The surface that this nanobody covers on its target, a winged helix-turn-helix domain-containing protein from Acinetobacter, spans helices, loops and beta strands. It includes a loop of leucine, proline and valine, a strand face carrying arginines and a tyrosine, and the end of the chain.

Target sequence: MDHSHIAAFQRFIAVIKAVANLPVATVKEVRNSAIPNLSCRQVQIYLKNLVETGYLRAVGNGSSEYRYYLTEQSKQLFNVTGEQS

Starting nanobody: QWQLVESGGGLVQAGGSLRLSCTASGFTFSNYQMGWYRQTAGNEREWVAAITTGGSTHYADSVKGRFTISRDNAKNTVYLQMNSLKPEDTAVYYCAAKDASFRNYYESDDYWGQGTPVTVSS

Predicted complex (target, then binder):
Amino acid sequence: MDHSHIAAFQRFIAVIKAVANLPVATVKEVRNSAIPNLSCRQVQIYLKNLVETGYLRAVGNGSSEYRYYLTEQSKQLFNVTGEQS
Amino acid sequence: QWQLVESGGGLVQAGGSLRLSCTASGFTFSNYQMGWYRQTAGNEREWVAAITTGGSTHYADSVKGRFTISRDNAKNTVYLQMNSLKPEDTAVYYCAAKDASFRNYYESDDYWGQGTPVTVSS
């Protein structure tokens, strides 16, 4: 098993958890909450991948900061075992 | 059965100020994160500001330092104080309520007002 895949998996989970729990989920807020040792651009890569795969949705336009939301697909991630949401 | 009613919009000169209000009924206001969004013709709605059930405030970068969101749970009202207005702030402003127990789920039922137009002339 490649340990770099585990680290990436942990970062994706941290990002989803941050979006779920932050009052407002922007790139800066997610970075500061989930993975403050990475740059905002690096965190944007995780957010973009989650949007492209259907786990997040981004709301905004070219003149505003995007706000991220969980999708129905993401709700299933933490309800599978009965964990807290 | 629920209702959100925005007021306070209108025409104002660039550099001026305007205070928006949004009064809620039909749900337990203190359990909801309140927010302001705005929309210009031909564009998607954009987020402006949010205030949590605990009173923490958050702002989009484009309005930070100029706009202030506040809430009065006794009056079921959220406010947006808009200072140093610019022509690019021209939009229809919407009040929104999100049940805090749903966190940031986009498919959850948000409550939305009908909007109040704001025009900032140069």

Residues are numbered sequentially along each chain, rather than by an antibody scheme. All structures and outcomes described here are predictions from a model, and none has been checked by experiment.

The first mutant carries His58Tyr in CDR2, and the modelled interaction gets stronger. The starting nanobody cannot be placed reliably on the target, whereas the mutant settles with Tyr58 against the target's Pro23, Val24 and Glu29. The larger, less polar ring probably makes a better cover for this hydrophobic loop. The substitution is kept.

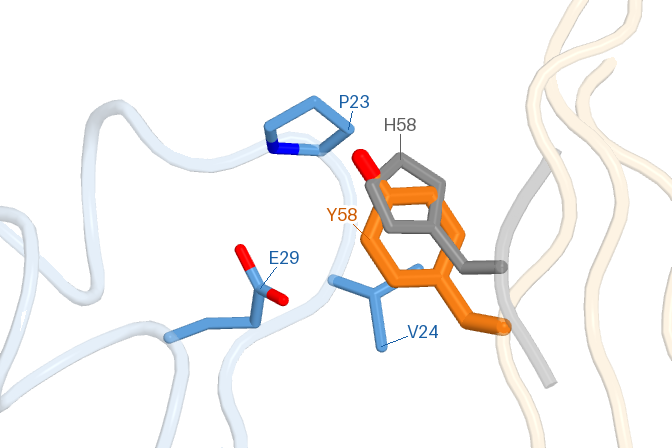
His58Tyr beside target Pro23, Val24 and Glu29, with the old side chain gray, the new one orange and target residues blue. In every panel, a dashed line is a polar contact in that particular model; a bond that most other predictions lack is treated as absent in the text.

With Tyr58Ala at the same position, the design is far inferior by the score. A methyl group replaces the ring that lay against target Pro23, Val24 and Glu29, and the binding mode becomes uncertain again. Taken with histidine, this suggests that the site needs a broad packing surface, so Tyr58 stays.

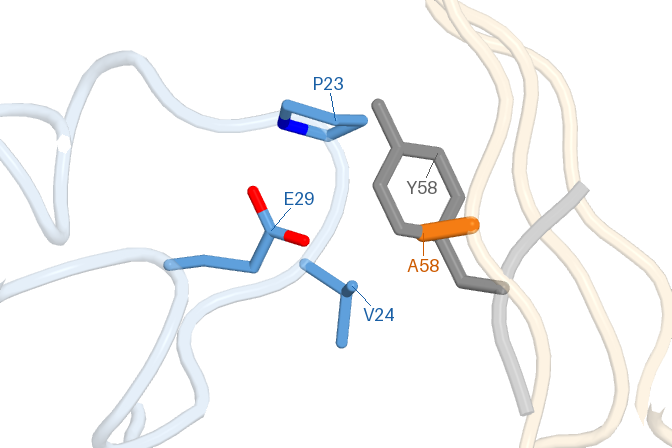
Tyr58Ala with target Pro23, Val24 and Glu29.

Asp110Tyr, in CDR3, makes the modelled interaction much stronger. The aspartate has no steady partner, and the tyrosine only grazes target Tyr69, but the whole nanobody shifts. Its Arg45 gains a backbone hydrogen bond to target Arg67, its Asp61 a salt bridge with target Lys28, and its Arg103 packing against target Leu70. Hydrogen bonds from binder Tyr37 and Asn104 to target Arg67, and from binder Glu46 to target Ser64, disappear. The benefit may come mostly from this rearrangement. Tyr110 joins Tyr58 in the best design so far.

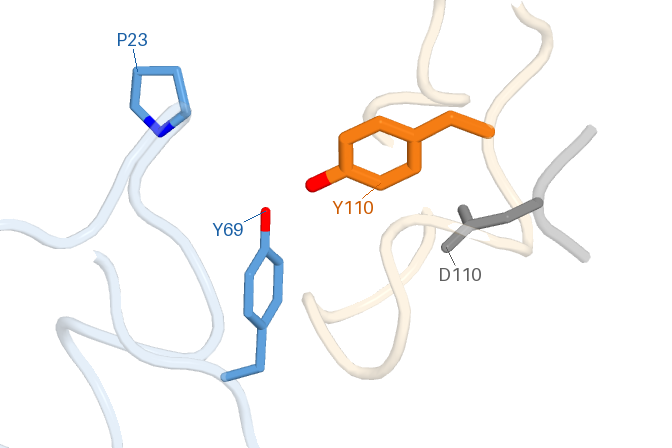
Asp110Tyr with target Pro23 and Tyr69.

Ala50Leu, in CDR2, is far inferior by the score and is dropped. Alanine brushes target Pro23, and leucine adds only a light touch on Val24. Elsewhere, binder Tyr58, Asn104 and Tyr106 gain contacts, but framework residues Tyr37 and Arg45 lose interactions with target Arg67, and Trp47 comes off target Thr26. The extra bulk may disturb how the framework sits.

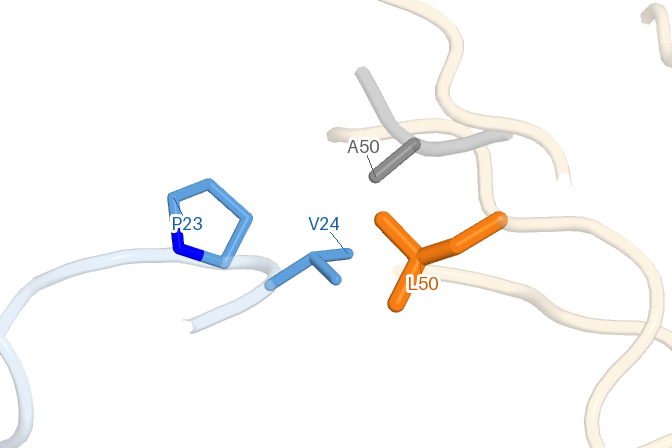
Ala50Leu with target Pro23 and Val24.

The next mutant combines Tyr105Leu and Glu107Asp in CDR3, and the modelled interaction gets much weaker. Tyr105 normally rests on target Leu70, Thr71 and Lys75, while Glu107 forms a salt bridge with target Arg67 and a hydrogen bond to target Tyr69. With the ring removed and the acid shortened, no dependable pose emerges. This mutant cannot separate the two effects, and neither substitution is kept.

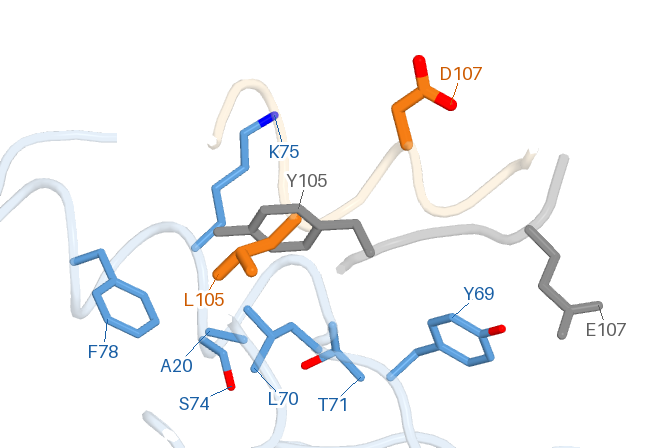
Tyr105Leu and Glu107Asp laid onto the earlier design's pose, with target residues including Tyr69, Leu70, Thr71 and Lys75.

Gln33Phe in CDR1, together with Tyr59Ile in CDR2, gives a design that is superior by the score. Gln33 both packs against target Pro23 and hydrogen-bonds to its backbone; phenylalanine keeps only the packing. Position 59 just skims target Lys28 before and after. Aromatic rings often sit well against proline, which could explain the gain, but neither substitution can be credited alone. Both are carried forward.

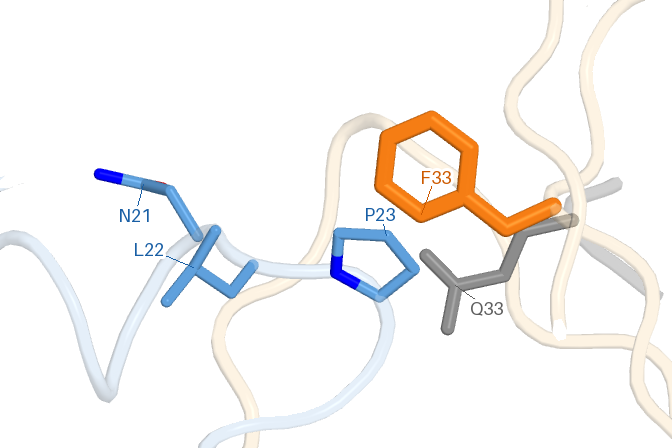
Gln33Phe with target Asn21, Leu22 and Pro23.

When Tyr106Leu is made in CDR3, the modelled interaction becomes much weaker. The tyrosine lies against target Arg57 and hydrogen-bonds to target Glu72, whereas leucine makes only glancing contact with target Arg57 and Tyr69. The neighbouring binder residues Asn104 and Tyr105 also lose hydrogen bonds. Tyrosine, which is retained, probably suits this spot by offering a flat face to the arginine and a hydroxyl to the acid.

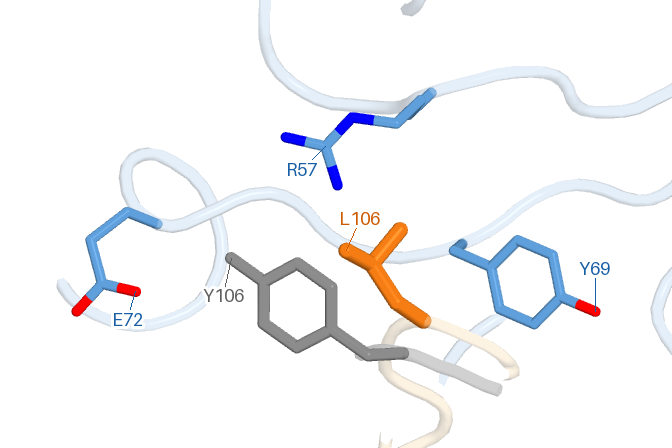
Tyr106Leu with target Arg57, Tyr69 and Glu72.

Tyr105Leu on its own is far inferior by the score to the best design so far. The packing on target Leu70, Thr71 and Lys75 and a backbone hydrogen bond to target Arg57 give way to a faint contact with target Tyr69. Binder Tyr106 and Tyr110 lose their hydrogen bonds too. This substitution is therefore harmful even without Glu107Asp, perhaps because the ring helps seat the surrounding loop.

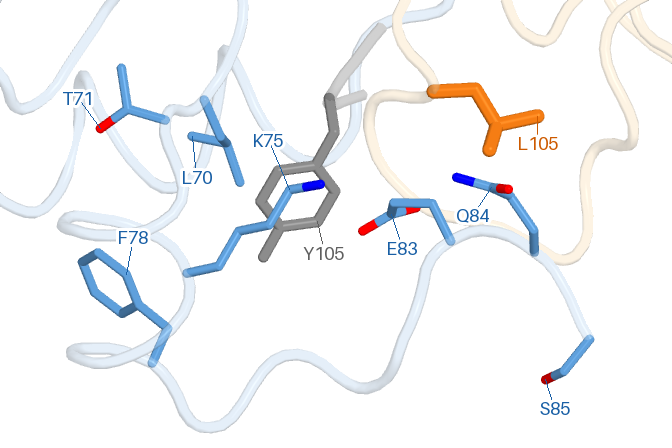
Tyr105Leu with target residues including Leu70, Thr71, Lys75 and Phe78.

Arg103Tyr, also in CDR3, weakens the modelled interaction. Arginine stretches across target Ala20, Leu70 and Phe78 to the end of that chain, forming a salt bridge with Glu83 and a hydrogen bond to the Gln84 backbone. Tyrosine preserves much of the packing and adds target Asn21, but makes neither polar link. Elsewhere, binder Glu44 gains a hydrogen bond and Tyr110 loses one. Packing alone seems unable to replace the charged tip.

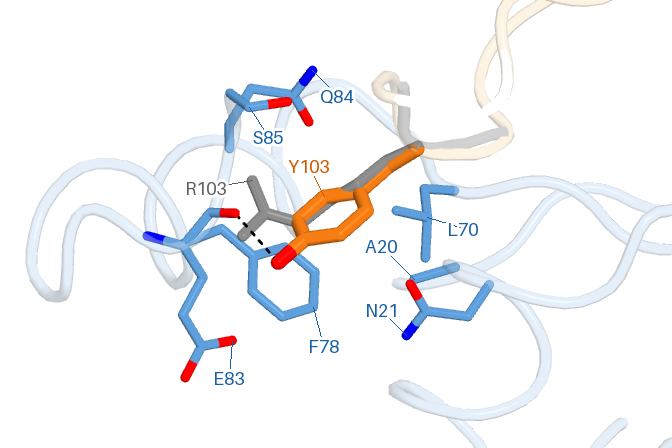
Arg103Tyr with target residues including Ala20, Asn21, Leu70, Phe78 and Glu83.

The Arg103Phe mutant is likewise inferior by the score. Its ring still covers target Ala20, Leu70 and Phe78, but the arginine's contacts with target Glu83, Gln84 and Ser85 are gone, and binder Asp61 no longer packs against target Glu65. Both aromatic replacements thus point to the value of polar links to the target's tail.

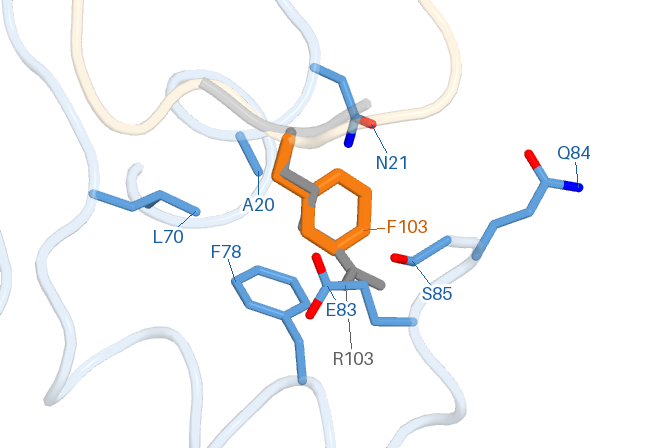
Arg103Phe with target residues including Ala20, Leu70, Phe78 and Glu83.

Tyr110Met leaves the modelled interaction about unchanged. In the best design so far, Tyr110 hydrogen-bonds to target Tyr69, which methionine merely brushes. Binder Arg45 also loses its close approach to the like-charged target Arg67. Either the hydrogen bond is worth little or the eased repulsion offsets its loss. Since both residues do well here, the earlier gain may owe something to removing aspartate. Tyr110 is retained.

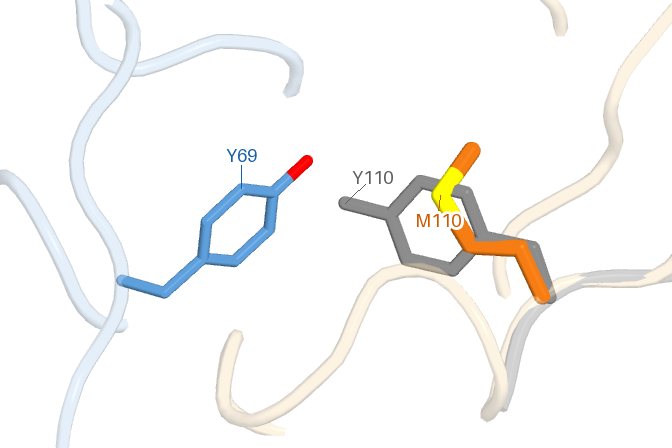
Tyr110Met with target Tyr69.

With Asn104Ile, in the middle of CDR3, the modelled interaction gets much weaker. Asparagine hydrogen-bonds to the backbone of target Val19 and Leu22, while its own backbone pairs with that of target Ala20 and Leu70. Isoleucine loses this network and only skims target Tyr69 and Leu70, and binder Tyr106 loses its bond to target Glu72. A branched hydrocarbon cannot satisfy exposed backbone groups, which probably explains why the small amide fits better.

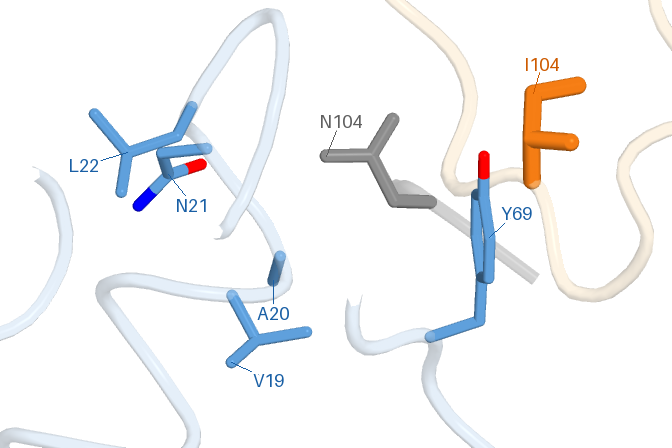
Asn104Ile with target Val19, Ala20, Asn21, Leu22 and Tyr69.

Phe33Leu, in CDR1, proves far inferior by the score. Both side chains rest on target Pro23, and the changes elsewhere, at binder Arg45 and Tyr110, resemble those tolerated in Tyr110Met. The contacts therefore do not explain so large a drop. One possibility is that a flat ring matches the proline more closely than leucine can. Phe33 stays.

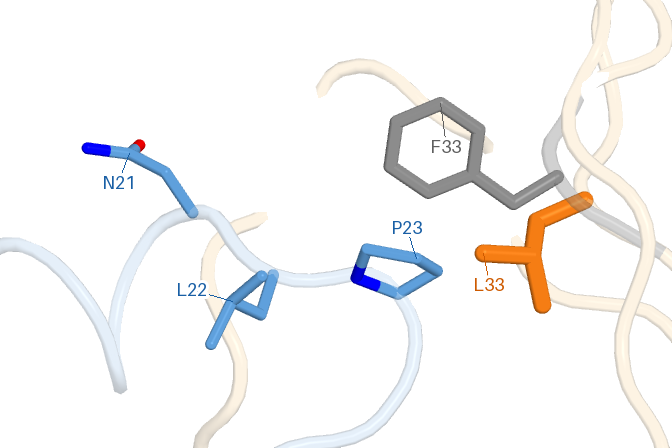
Phe33Leu with target Asn21, Leu22 and Pro23.

Back in CDR3, Arg103Ile gives a weaker modelled interaction. The shorter side chain reaches target Ala20 and Leu70 but no longer Phe78 or the tail, and binder Tyr106 loses its hydrogen bond to target Glu72. Aromatic and aliphatic replacements alike fall short, suggesting that arginine's combination of length and charge is what matters. Arg103 remains in place.

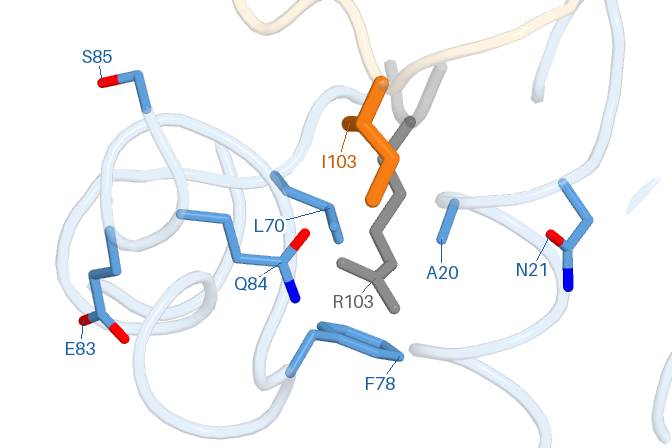
Arg103Ile with target residues including Ala20, Leu70, Phe78 and Glu83.

Glu107Thr weakens the modelled interaction sharply. Glutamate pairs with Arg67 and hydrogen-bonds to Tyr69 on the target's strand face, whereas the threonine mutant has no reliable placement. Short and uncharged, threonine cannot reproduce the salt bridge. An acid with enough reach seems the likely requirement, although aspartate has appeared only alongside the damaging Tyr105Leu, so the importance of length is unsettled.

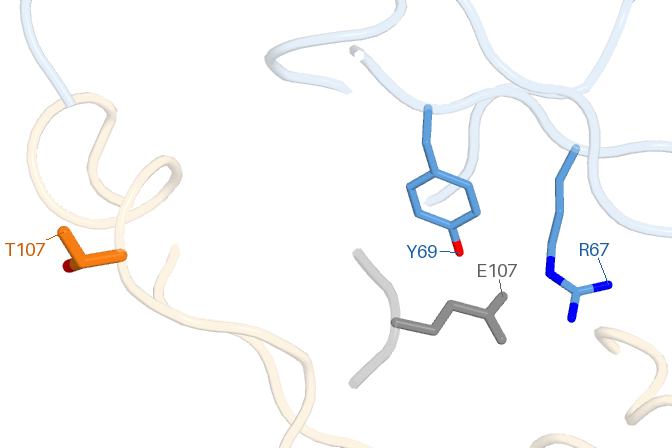
Glu107Thr laid onto the earlier design's pose, with target Arg67 and Tyr69.

The CDR2 mutant Thr52Phe is far inferior by the score. Threonine sits against target Pro23, and with phenylalanine the model cannot settle on a binding mode. Binder Phe33 and Tyr58 already gather around the same proline, so there may be no room for another ring. Thr52 is kept.

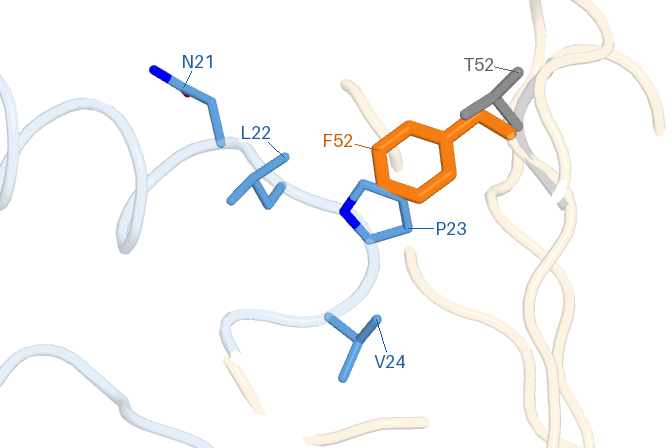
Thr52Phe laid onto the earlier design's pose, with target Asn21, Leu22, Pro23 and Val24.

Ile59Glu, also in CDR2, comes out roughly level by the score. An acid could in principle pair with the nearby target Lys28, but glutamate, like isoleucine, hardly contacts it and forms no salt bridge. The position appears peripheral and tolerant of quite different chemistry. Ile59 stays.

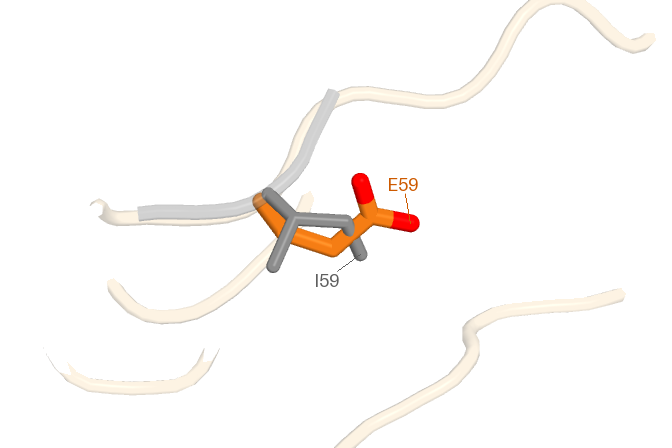
Ile59Glu, with no target residue close enough to be drawn.

Combining Tyr58Leu and Tyr105Leu makes the modelled interaction much weaker. The mutant removes one ring from target Pro23 and Glu29 and another from target Leu70, Thr71 and Lys75, and its placement becomes uncertain. Because Tyr105Leu is very damaging alone, the result says little about leucine at position 58. Neither substitution is adopted.

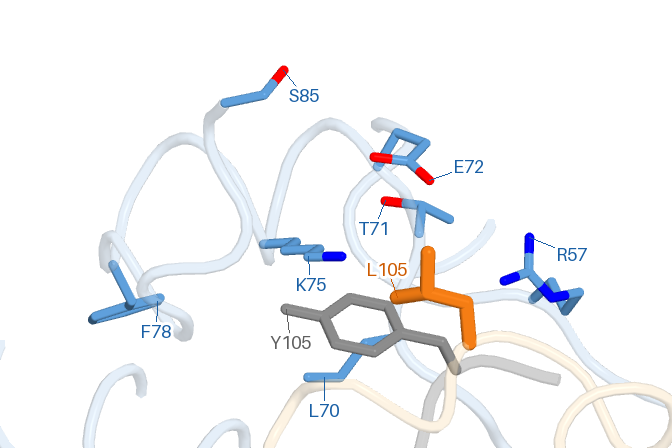
Tyr105Leu with target residues including Arg57, Leu70, Thr71 and Lys75.

The best design overall carries Gln33Phe, His58Tyr, Tyr59Ile and Asp110Tyr, and its modelled interaction is much stronger than that of the starting nanobody, with a confidently predicted interface.

Final sequence: QWQLVESGGGLVQAGGSLRLSCTASGFTFSNYFMGWYRQTAGNEREWVAAITTGGSTYIADSVKGRFTISRDNAKNTVYLQMNSLKPEDTAVYYCAAKDASFRNYYESDYYWGQGTPVTVSS

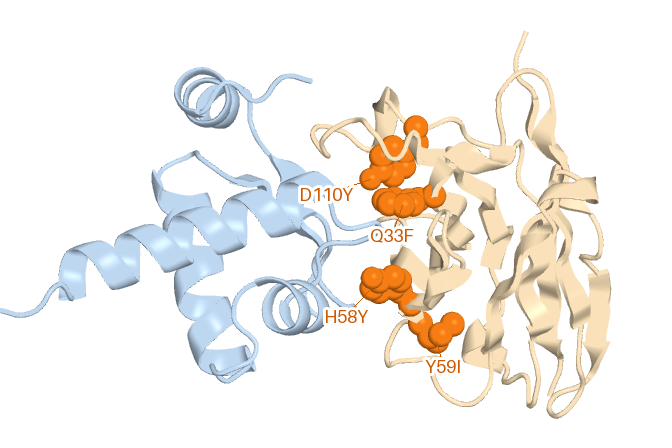
The whole final complex, with the target pale blue, the binder pale orange and side chains that differ from the start as orange spheres.

Against this target, the predictions favor a binder whose CDR3 carries much of the interface through positions 103 to 107. They prefer a long, positive arginine at 103 to reach target Glu83, a small amide at 104 to bond with the target's backbone, tyrosines at 105 and 106 to pack around target Leu70 and Arg57, and glutamate at 107 to meet target Arg67 and Tyr69. Around target Pro23, they favor aromatic rings at binder positions 33 and 58, with small residues at 50 and 52. The framework extends the interface, with Trp47 on target Val24 and Thr26 and Asp61 paired with target Lys28.

There is more freedom at binder position 59, and at 110, where tyrosine and methionine fare alike, though aspartate is disfavored. The changes to avoid, according to the predictions, are adding bulk at 50 or 52, exchanging the rings at 33, 105 or 106 for leucine, and removing the charged or amide groups at 103, 104 and 107.